User: The target is a helix-turn-helix domain-containing protein from Verrucomicrobiota, possibly just one domain of it, and the binder is a nanobody.

Target sequence: METSLSTESKPKLVDANGLLEVLFDKSSRPSVRWVRQMQAQRKIPYVKIGHLVRFDVEEVRQALSENCTVNPRRR

Starting nanobody: QVQLQESGGGLVQAGGSLRLSCAASGSIDIIIIAGWYRQAPGKQREFVAISVALFARYAGSVKGRFTISRDNAKNTVYLQMNSLEPEDTAVYYCNVETEDGDYWGQGTQVTVSA

Here is the predicted structure of the unmutated complex.
């Protein structure tokens, strides 16, 4: 479980389902499997908190905006 | 597997408009990321527009003139191109990412005459 954060300006951290709900409408929303592929391909940032993986929605949004082109090295 | 077919290219006078379509067929569930790229003679393929999540992004040279859109129910991606300039002359390629992989169309020629 995510630890309690202080009141300083901290980014909101969400799990993969929360990330997908914020970033995609239902008609274009991929599965958690897609999120794991993006992690494995290093196309989105993530944070490990113990055994949990969490995402900063704004950092992921920026990464998708910058890294959406097809990577010619990976097939 | 997924096959992409672009259409809507052709010859148009400068200042004119074209709408490109990219229809996806085959074993497709959803289009996660859709994009348009182009390649002019003697140049490398360049980014034009991308639609991902709840946003779209454009190359600076086309911003304000081109609009990417899509109809997910029809698995079709569009590029509305307005105020075309001779510098927009290129082969335009559709690219989509699904859960199963990335796919490219064969390209459609757009030629903008002075």
């Amino acid at each position: 479980m995510e630890t309690s954060l202080s009141t300083e300006s901290k980014p909101k951290l969400v799990d993969a389902n929360g990330l997908l709900e914020v970033l995609f409408d239902k008609s274009s929303r991929p599965s958690v499997r897609w999120v794991r592929q993006m992690q494995a391909q290093r196309k989105i940032p993530y944070v490990k908190i113990g055994h949990l993986v969490r995402f900063d929605v704004e950092e992921v949004r920026q990464a998708l905006s910058e890294n959406c082109t097809v990577n010619p090295r990976r097939r | 597997q997924v096959q992409l077919q672009e259409s809507g290219g052709g010859l148009v006078q400068a200042g004119g408009s074209l709408r490109l379509s990219c229809a996806a067929s085959g074993s497709i569930d959803i289009i996660i990321i859709a994009g348009w790229y182009r390649q002019a003679p003697g140049k490398q393929r360049e980014f034009v527009a991308i639609s991902v999540a709840l946003f779209a992004r454009y190359a600076g040279s086309v911003k304000g003139r081109f609009t990417i859109s899509r109809d997910n129910a029809k698995n079709t991606v569009y590029l509305q191109m307005n105020s075309l300039e001779p510098e927009d002359t290129a082969v335009y390629y559709c690219n989509v990412e699904t859960e199963d992989g990335d796919y490219w169309g064969q390209g459609t020629q757009v030629t903008v005459s002075a």

How does the starting design sit on the target?

Expert: It has no reliably predicted position. All structures and binding effects discussed here are computed, and none is measured. Residues are numbered sequentially along each chain, without an antibody numbering scheme. Each candidate is made from the best design so far, the parent, and compared with it.

User: What does A53L/F55S do to the nanobody?

Expert: Both positions are in CDR2, with no contacts to assign in the unplaced parent. The candidate ranks lower and is dropped. With a larger side chain at 53 and a small polar one at 55, it still has no settled pose, so contacts cannot explain the result.

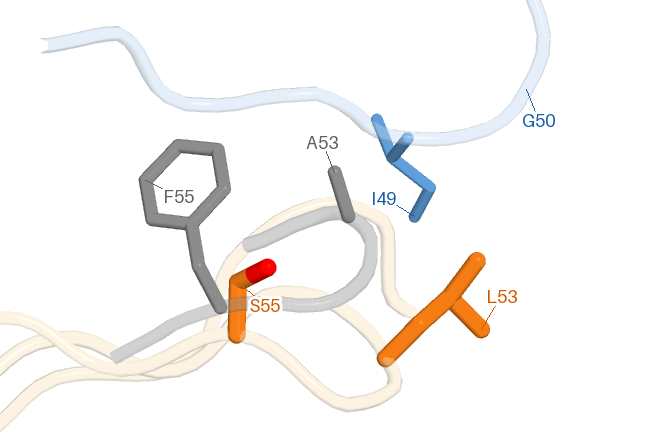
A53L/F55S near target I49 and G50, with the old binder overlaid on the new pose, old side chains in gray, new ones in orange and target residues in blue. Each close-up shows one of several predicted models, with close polar atoms joined by dashes; a bond that most other predictions lack is treated as absent in the text.

User: What about F55L/E97M?

Expert: Neither F55 in CDR2 nor E97 in CDR3 has a defined partner. The pair is predicted to boost binding and becomes the parent. The nanobody now takes a definite position, with L55 against target R61 and M97 against target W34. Leucine may suit the hydrocarbon stem of arginine, and methionine the flat tryptophan ring, though their contributions cannot be separated.

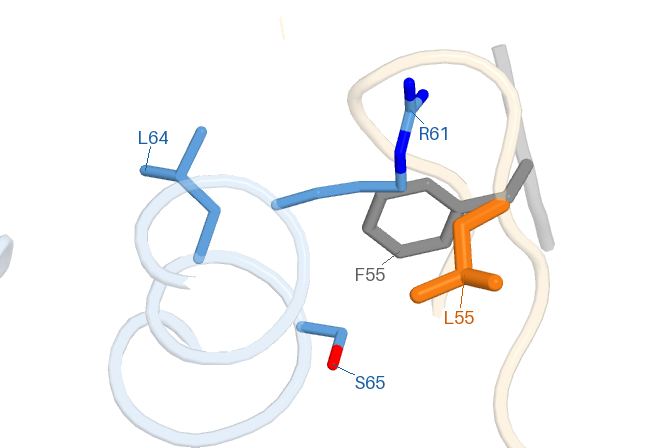
F55L beside target R61, L64 and S65.

User: How does I33L/I50Y fare?

Expert: I33 in CDR1 rests on target C68, and I50 in CDR2 on target C68 and T69. Predicted affinity falls sharply, so the parent stays. The candidate cannot be placed reliably. Tyrosine may fit poorly against this target loop, or leucine's different branching may disturb the packing.

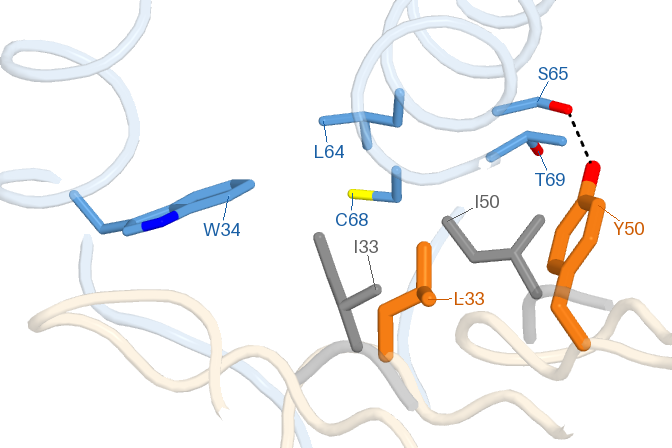
I33L/I50Y with target W34, L64, S65, C68 and T69.

User: And I31T/E99M?

Expert: I31 in CDR1 only grazes target S28. E99 in CDR3 lies against target P30, hydrogen-bonds to the side chain and backbone of S31, and forms a salt bridge with R33. This candidate ranks far worse and is discarded. Its pose becomes uncertain, plausibly because methionine cannot replace those polar bonds, although I31T may contribute.

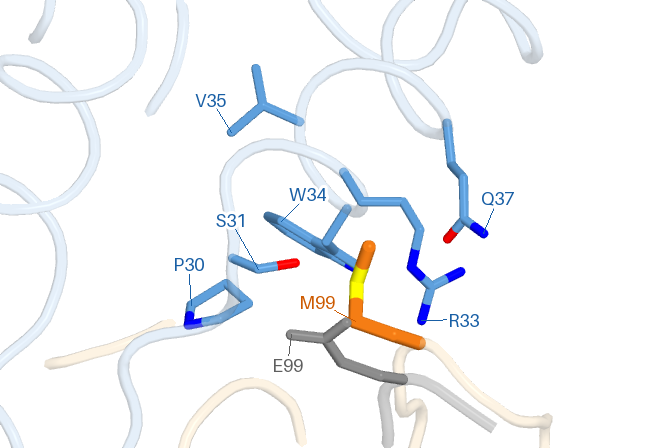
E99M overlaid on the parent's pose, near target P30, S31, R33 and W34.

User: What happens with L54G/E99N?

Expert: L54 in CDR2 touches target L23, while E99 engages target P30, S31 and R33. Predicted affinity rises, and both mutations carry forward. G54 has no lasting contact. N99 keeps the hydrogen bonds to target S31 but gives up the P30 contact and the salt bridge, and binder I33 now reaches target W34. The salt bridge thus looks dispensable, and the smaller residues may let the loops settle more comfortably.

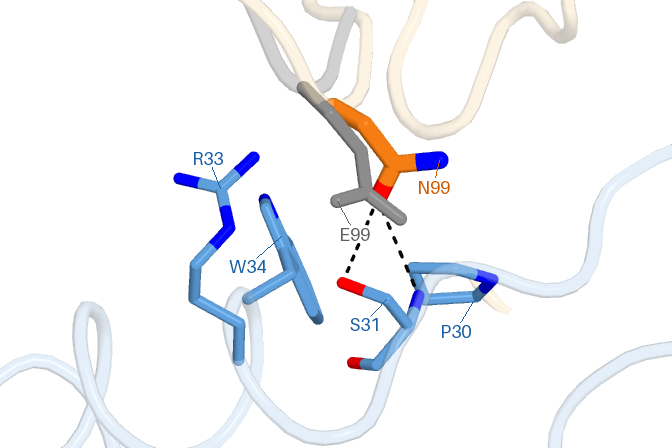
E99N beside target P30, S31, R33 and W34.

User: How about A56T/N99E?

Expert: A56 in CDR2 has no regular partner, and N99 bonds to target S31. The combination is computed to be unfavorable, leaving the parent in place. T56 finds no partner either. E99 keeps the S31 bonds and touches target P30 and W34, but binder I33 loses W34. The longer glutamate may shift nearby packing, though threonine could also affect its own loop.

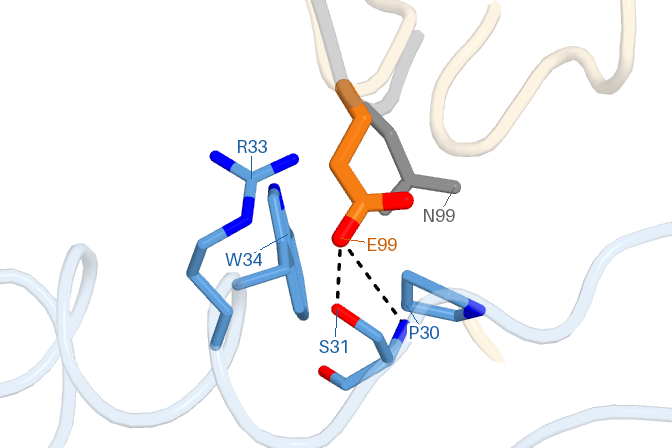
N99E with target P30, S31, R33 and W34.

User: What does A53E/R57Y do?

Expert: Both are in CDR2. A53 nestles against target L23 and F24, and its backbone hydrogen-bonds to R61. R57 lies on target S65 and bonds to its backbone. The candidate ranks far lower and is rejected. No dependable pose remains. A charge beside those hydrophobic residues is probably costly, and tyrosine may not reproduce arginine's bond.

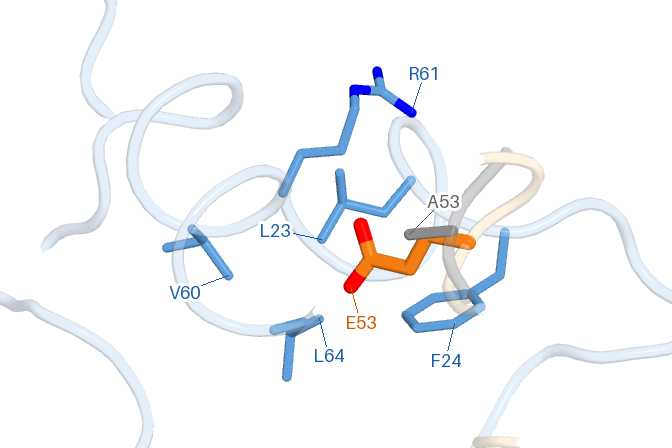
A53E overlaid on the parent's pose, among target L23, F24, R61 and L64.

User: And I50Q/N99V?

Expert: I50 contacts target C68 and T69, and N99 bonds to target S31. These mutations are predicted to diminish binding greatly, and neither is kept. The nanobody's placement becomes unclear. Valine's side chain cannot hydrogen-bond, and glutamine makes a hydrophobic contact position polar, so either could be responsible.

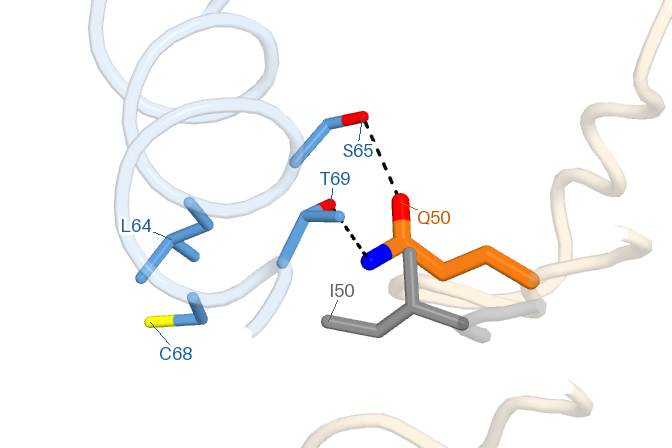
I50Q near target L64, S65, C68 and T69.

User: What comes of I30Y/R57N?

Expert: I30 in CDR1 sits against target S28 and R29, while R57 holds target S65. Predicted affinity falls steeply, and the parent stands. There is no trustworthy pose to inspect, but asparagine may be too short to reach the S65 backbone, and tyrosine may crowd the target loop.

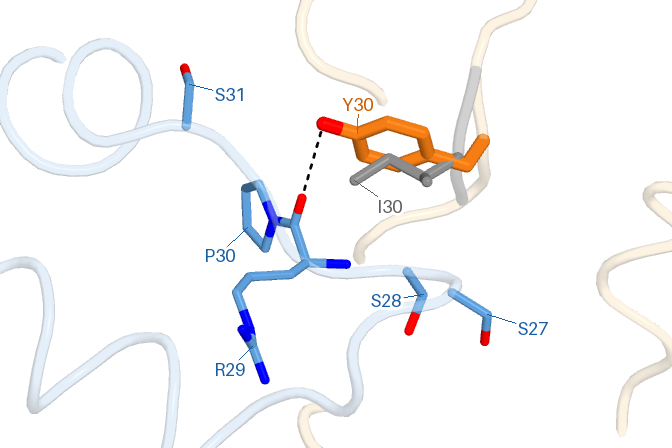
I30Y beside the target stretch from S27 to S31.

User: How does I30V/D102N compare?

Expert: I30 touches target S28 and R29, and D102 in CDR3 makes no consistent contact. This candidate ranks higher and becomes the parent. V30 keeps the same partners and N102 gains none, so the contacts do not explain the gain. A trimmer fit at 30 or the removal of a negative charge at 102 could help.

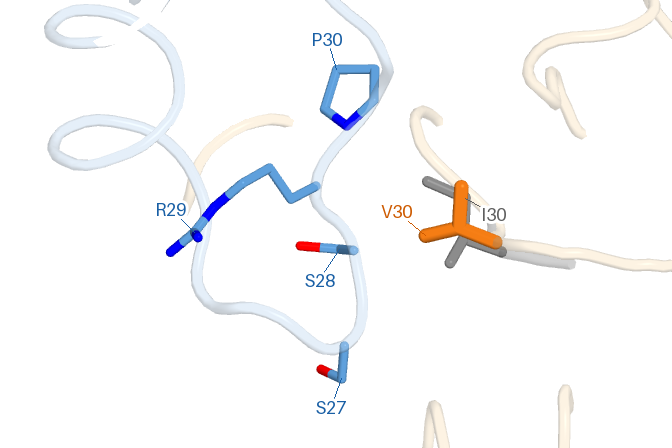
I30V with target S27, S28, R29 and P30.

User: What about V30I/M97E?

Expert: V30 meets target S28 and R29, and M97 now spans target W34 and M38. Restoring these two starting residues ranks worse, so V30 and M97 stay. I30 has the same partners as valine. E97 touches W34 and adds a hydrogen bond to it, but loses M38. That hydrophobic patch may prefer methionine to a charged group, although the mutation at 30 clouds the comparison.

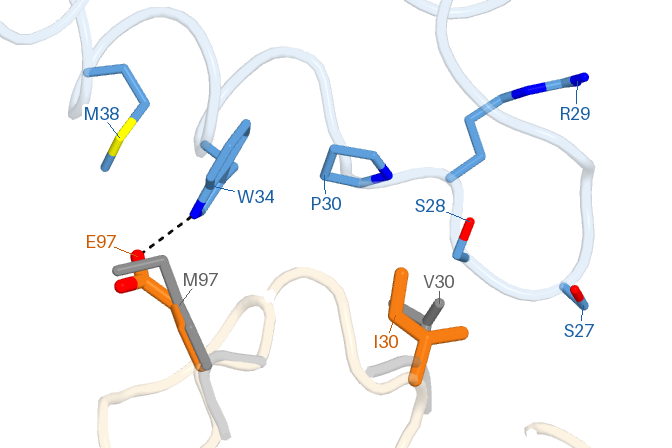
V30I/M97E with target S28, R29, W34 and M38.

User: And V30H/I50S?

Expert: V30 lies on target S28 and R29, and I50 on target C68 and T69. The pair is computed to be strongly unfavorable and is dropped. H30 shifts to target S27 and S28, bonding to the S27 backbone. S50 holds no steady contact, and binder I33 loses target W34. The new bond probably cannot make up for so much lost packing.

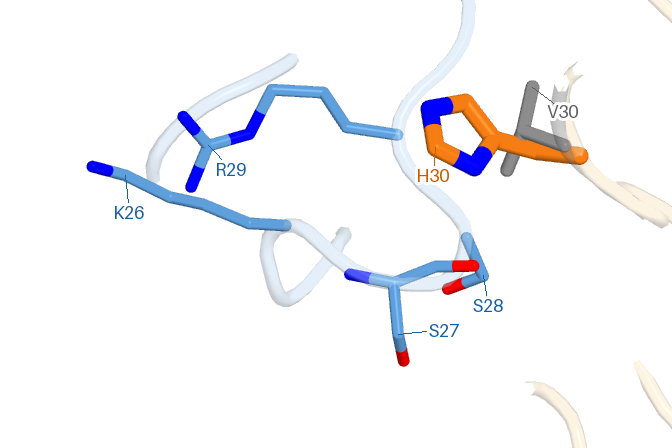
V30H beside target K26, S27, S28 and R29.

User: What is the effect of I32Y/V52I?

Expert: I32 in CDR1 fits among target F24, P30 and W34, and V52 in CDR2 rests on the target helix at L64 and S65. The candidate ranks far lower, and the parent is retained. It has no well-defined pose. Both replacements are larger, which suggests that at least one site has little spare room.

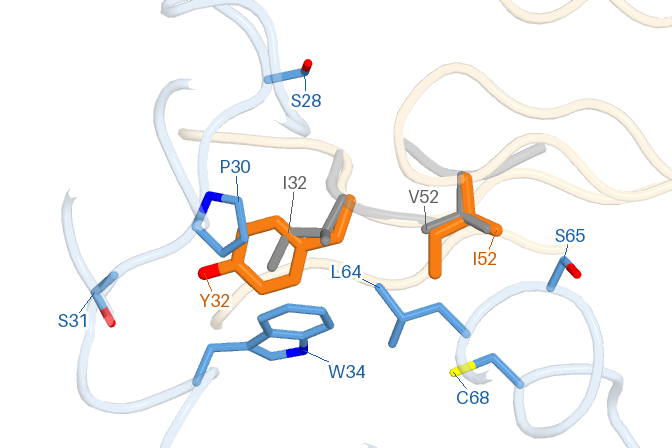
I32Y/V52I with target P30, W34, L64 and S65.

User: How about I32T/A53S?

Expert: I32 touches target F24, P30 and W34. A53 touches target L23 and F24 and makes its backbone bond to R61. Predicted affinity falls a long way, so neither mutation is adopted. The binding position is no longer clear. Each mutation brings a hydroxyl to the hydrophobic surface around F24, where it may lose water without finding a bonding partner.

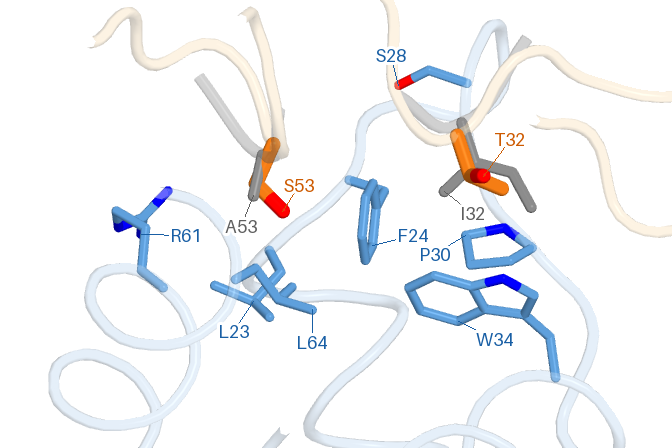
I32T/A53S overlaid on the parent's pose, near target L23, F24, P30, W34 and R61.

User: What does I32D/N95D give?

Expert: I32 occupies that same hydrophobic cluster, while N95 in CDR3 just brushes target V70. This is predicted to diminish binding severely, and the parent remains. No reliable pose emerges. Burying aspartate among nonpolar rings is a likely cause, though its effect is not isolated from N95D.

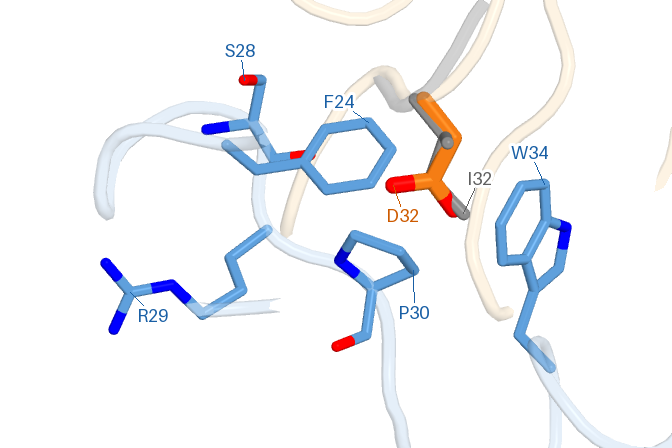
I32D overlaid on the parent's pose, near target F24, P30 and W34.

User: And L55F/N95Y?

Expert: L55 lies along target R61 and S65, and N95 skims target V70. The candidate ranks worse and is set aside. F55 keeps only S65, and Y95 has no stable contact. Elsewhere, binder I33 loses target W34, binder I50 loses target T69, and binder V52 loses target S65. Such scattered losses suggest that one or both rings nudge the whole nanobody out of position.

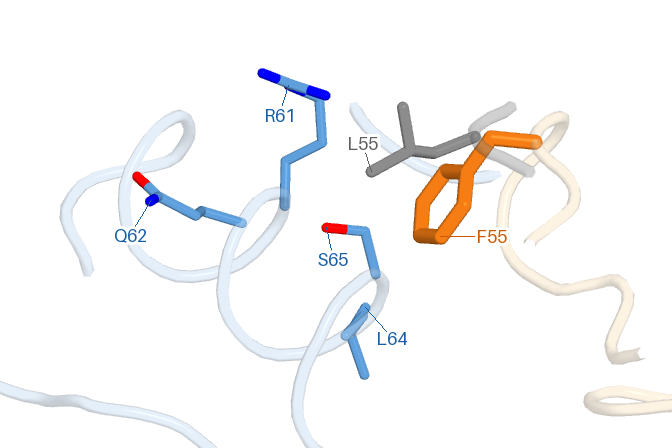
L55F beside target R61, Q62, L64 and S65.

User: What happens with V30I/G54S?

Expert: V30 contacts target S28 and R29, and G54 lightly touches target R61 in this parent. The mutations are computed to be unfavorable and are not kept. I30 adds target P30, while S54 still only grazes R61, so the contacts offer no clear explanation. Valine may fit better, or glycine may allow a loop shape that serine resists.

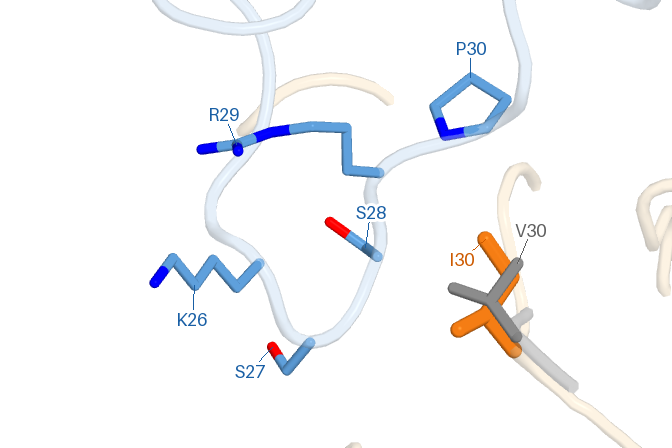
V30I beside the target stretch from K26 to P30.

User: How does V52H/R57L fare?

Expert: V52 rests on target L64 and S65. R57 bonds to the target S65 backbone and lies against S65 and E66. The candidate ranks far worse, leaving the parent unchanged. Its position cannot be predicted with confidence. Histidine may be too bulky or polar at 52, and leucine's side chain cannot supply arginine's hydrogen bond.

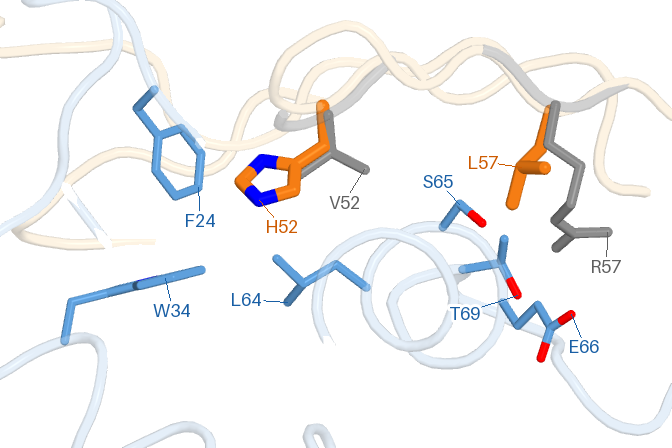
V52H/R57L overlaid on the parent's pose, near target L64, S65 and E66.

User: Which design is best overall?

Expert: The one carrying I30V/L54G/F55L/E97M/E99N/D102N. It ranks far higher than the start, and its interface is predicted with confidence.

Final nanobody: QVQLQESGGGLVQAGGSLRLSCAASGSIDVIIIAGWYRQAPGKQREFVAISVAGLARYAGSVKGRFTISRDNAKNTVYLQMNSLEPEDTAVYYCNVMTNDGNYWGQGTQVTVSA

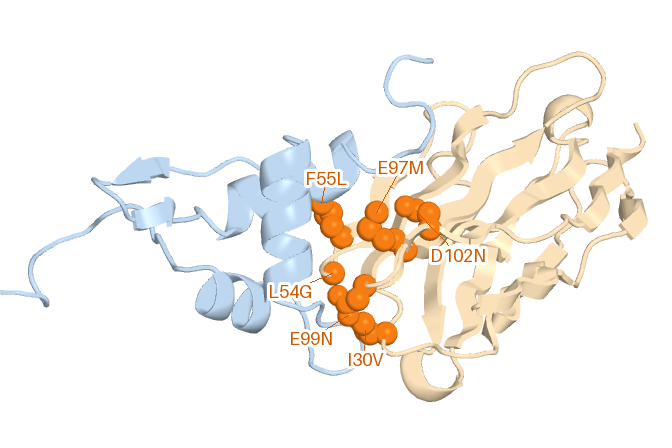
The whole final complex, with the target in pale blue, the binder in pale orange and side chains that differ from the start as orange spheres.

User: What does this target want from a binder?

Expert: The predictions favor a closely fitted hydrophobic center with hydrogen bonds around it. The mutations all come in pairs, so preferences at single positions are inferences.

Binder I32, I33, A53 and M97 cover the target surface formed by L23, F24, P30, W34 and M38, which appears to want nonpolar side chains of modest size. Binder V52 and L55 place aliphatic groups on the target helix from R61 to S65, and I50 does the same at target C68 and T69. Small residues, valine at 30 and glycine at 54, accompany the better rankings.

For polar contacts, the predictions favor a long donor, R57, reaching the target S65 backbone, and a compact amide, N99, bonding to target S31. The framework also takes part, though no candidate probes it. Binder Y37 and W104 meet target V70, with Y37 bonding to its backbone, while binder F47 touches target T69 and binder N72 bonds to target S27.

The predictions argue against polar or charged groups at 32, 50 and 53, added bulk at 30, 32, 50, 52 and 55, glutamate at 97, and giving up the hydrogen bonds at 57 and 99. Candidates that gain a hydrogen bond while losing hydrophobic packing rank lower, so the predictions favor preserving that packing first.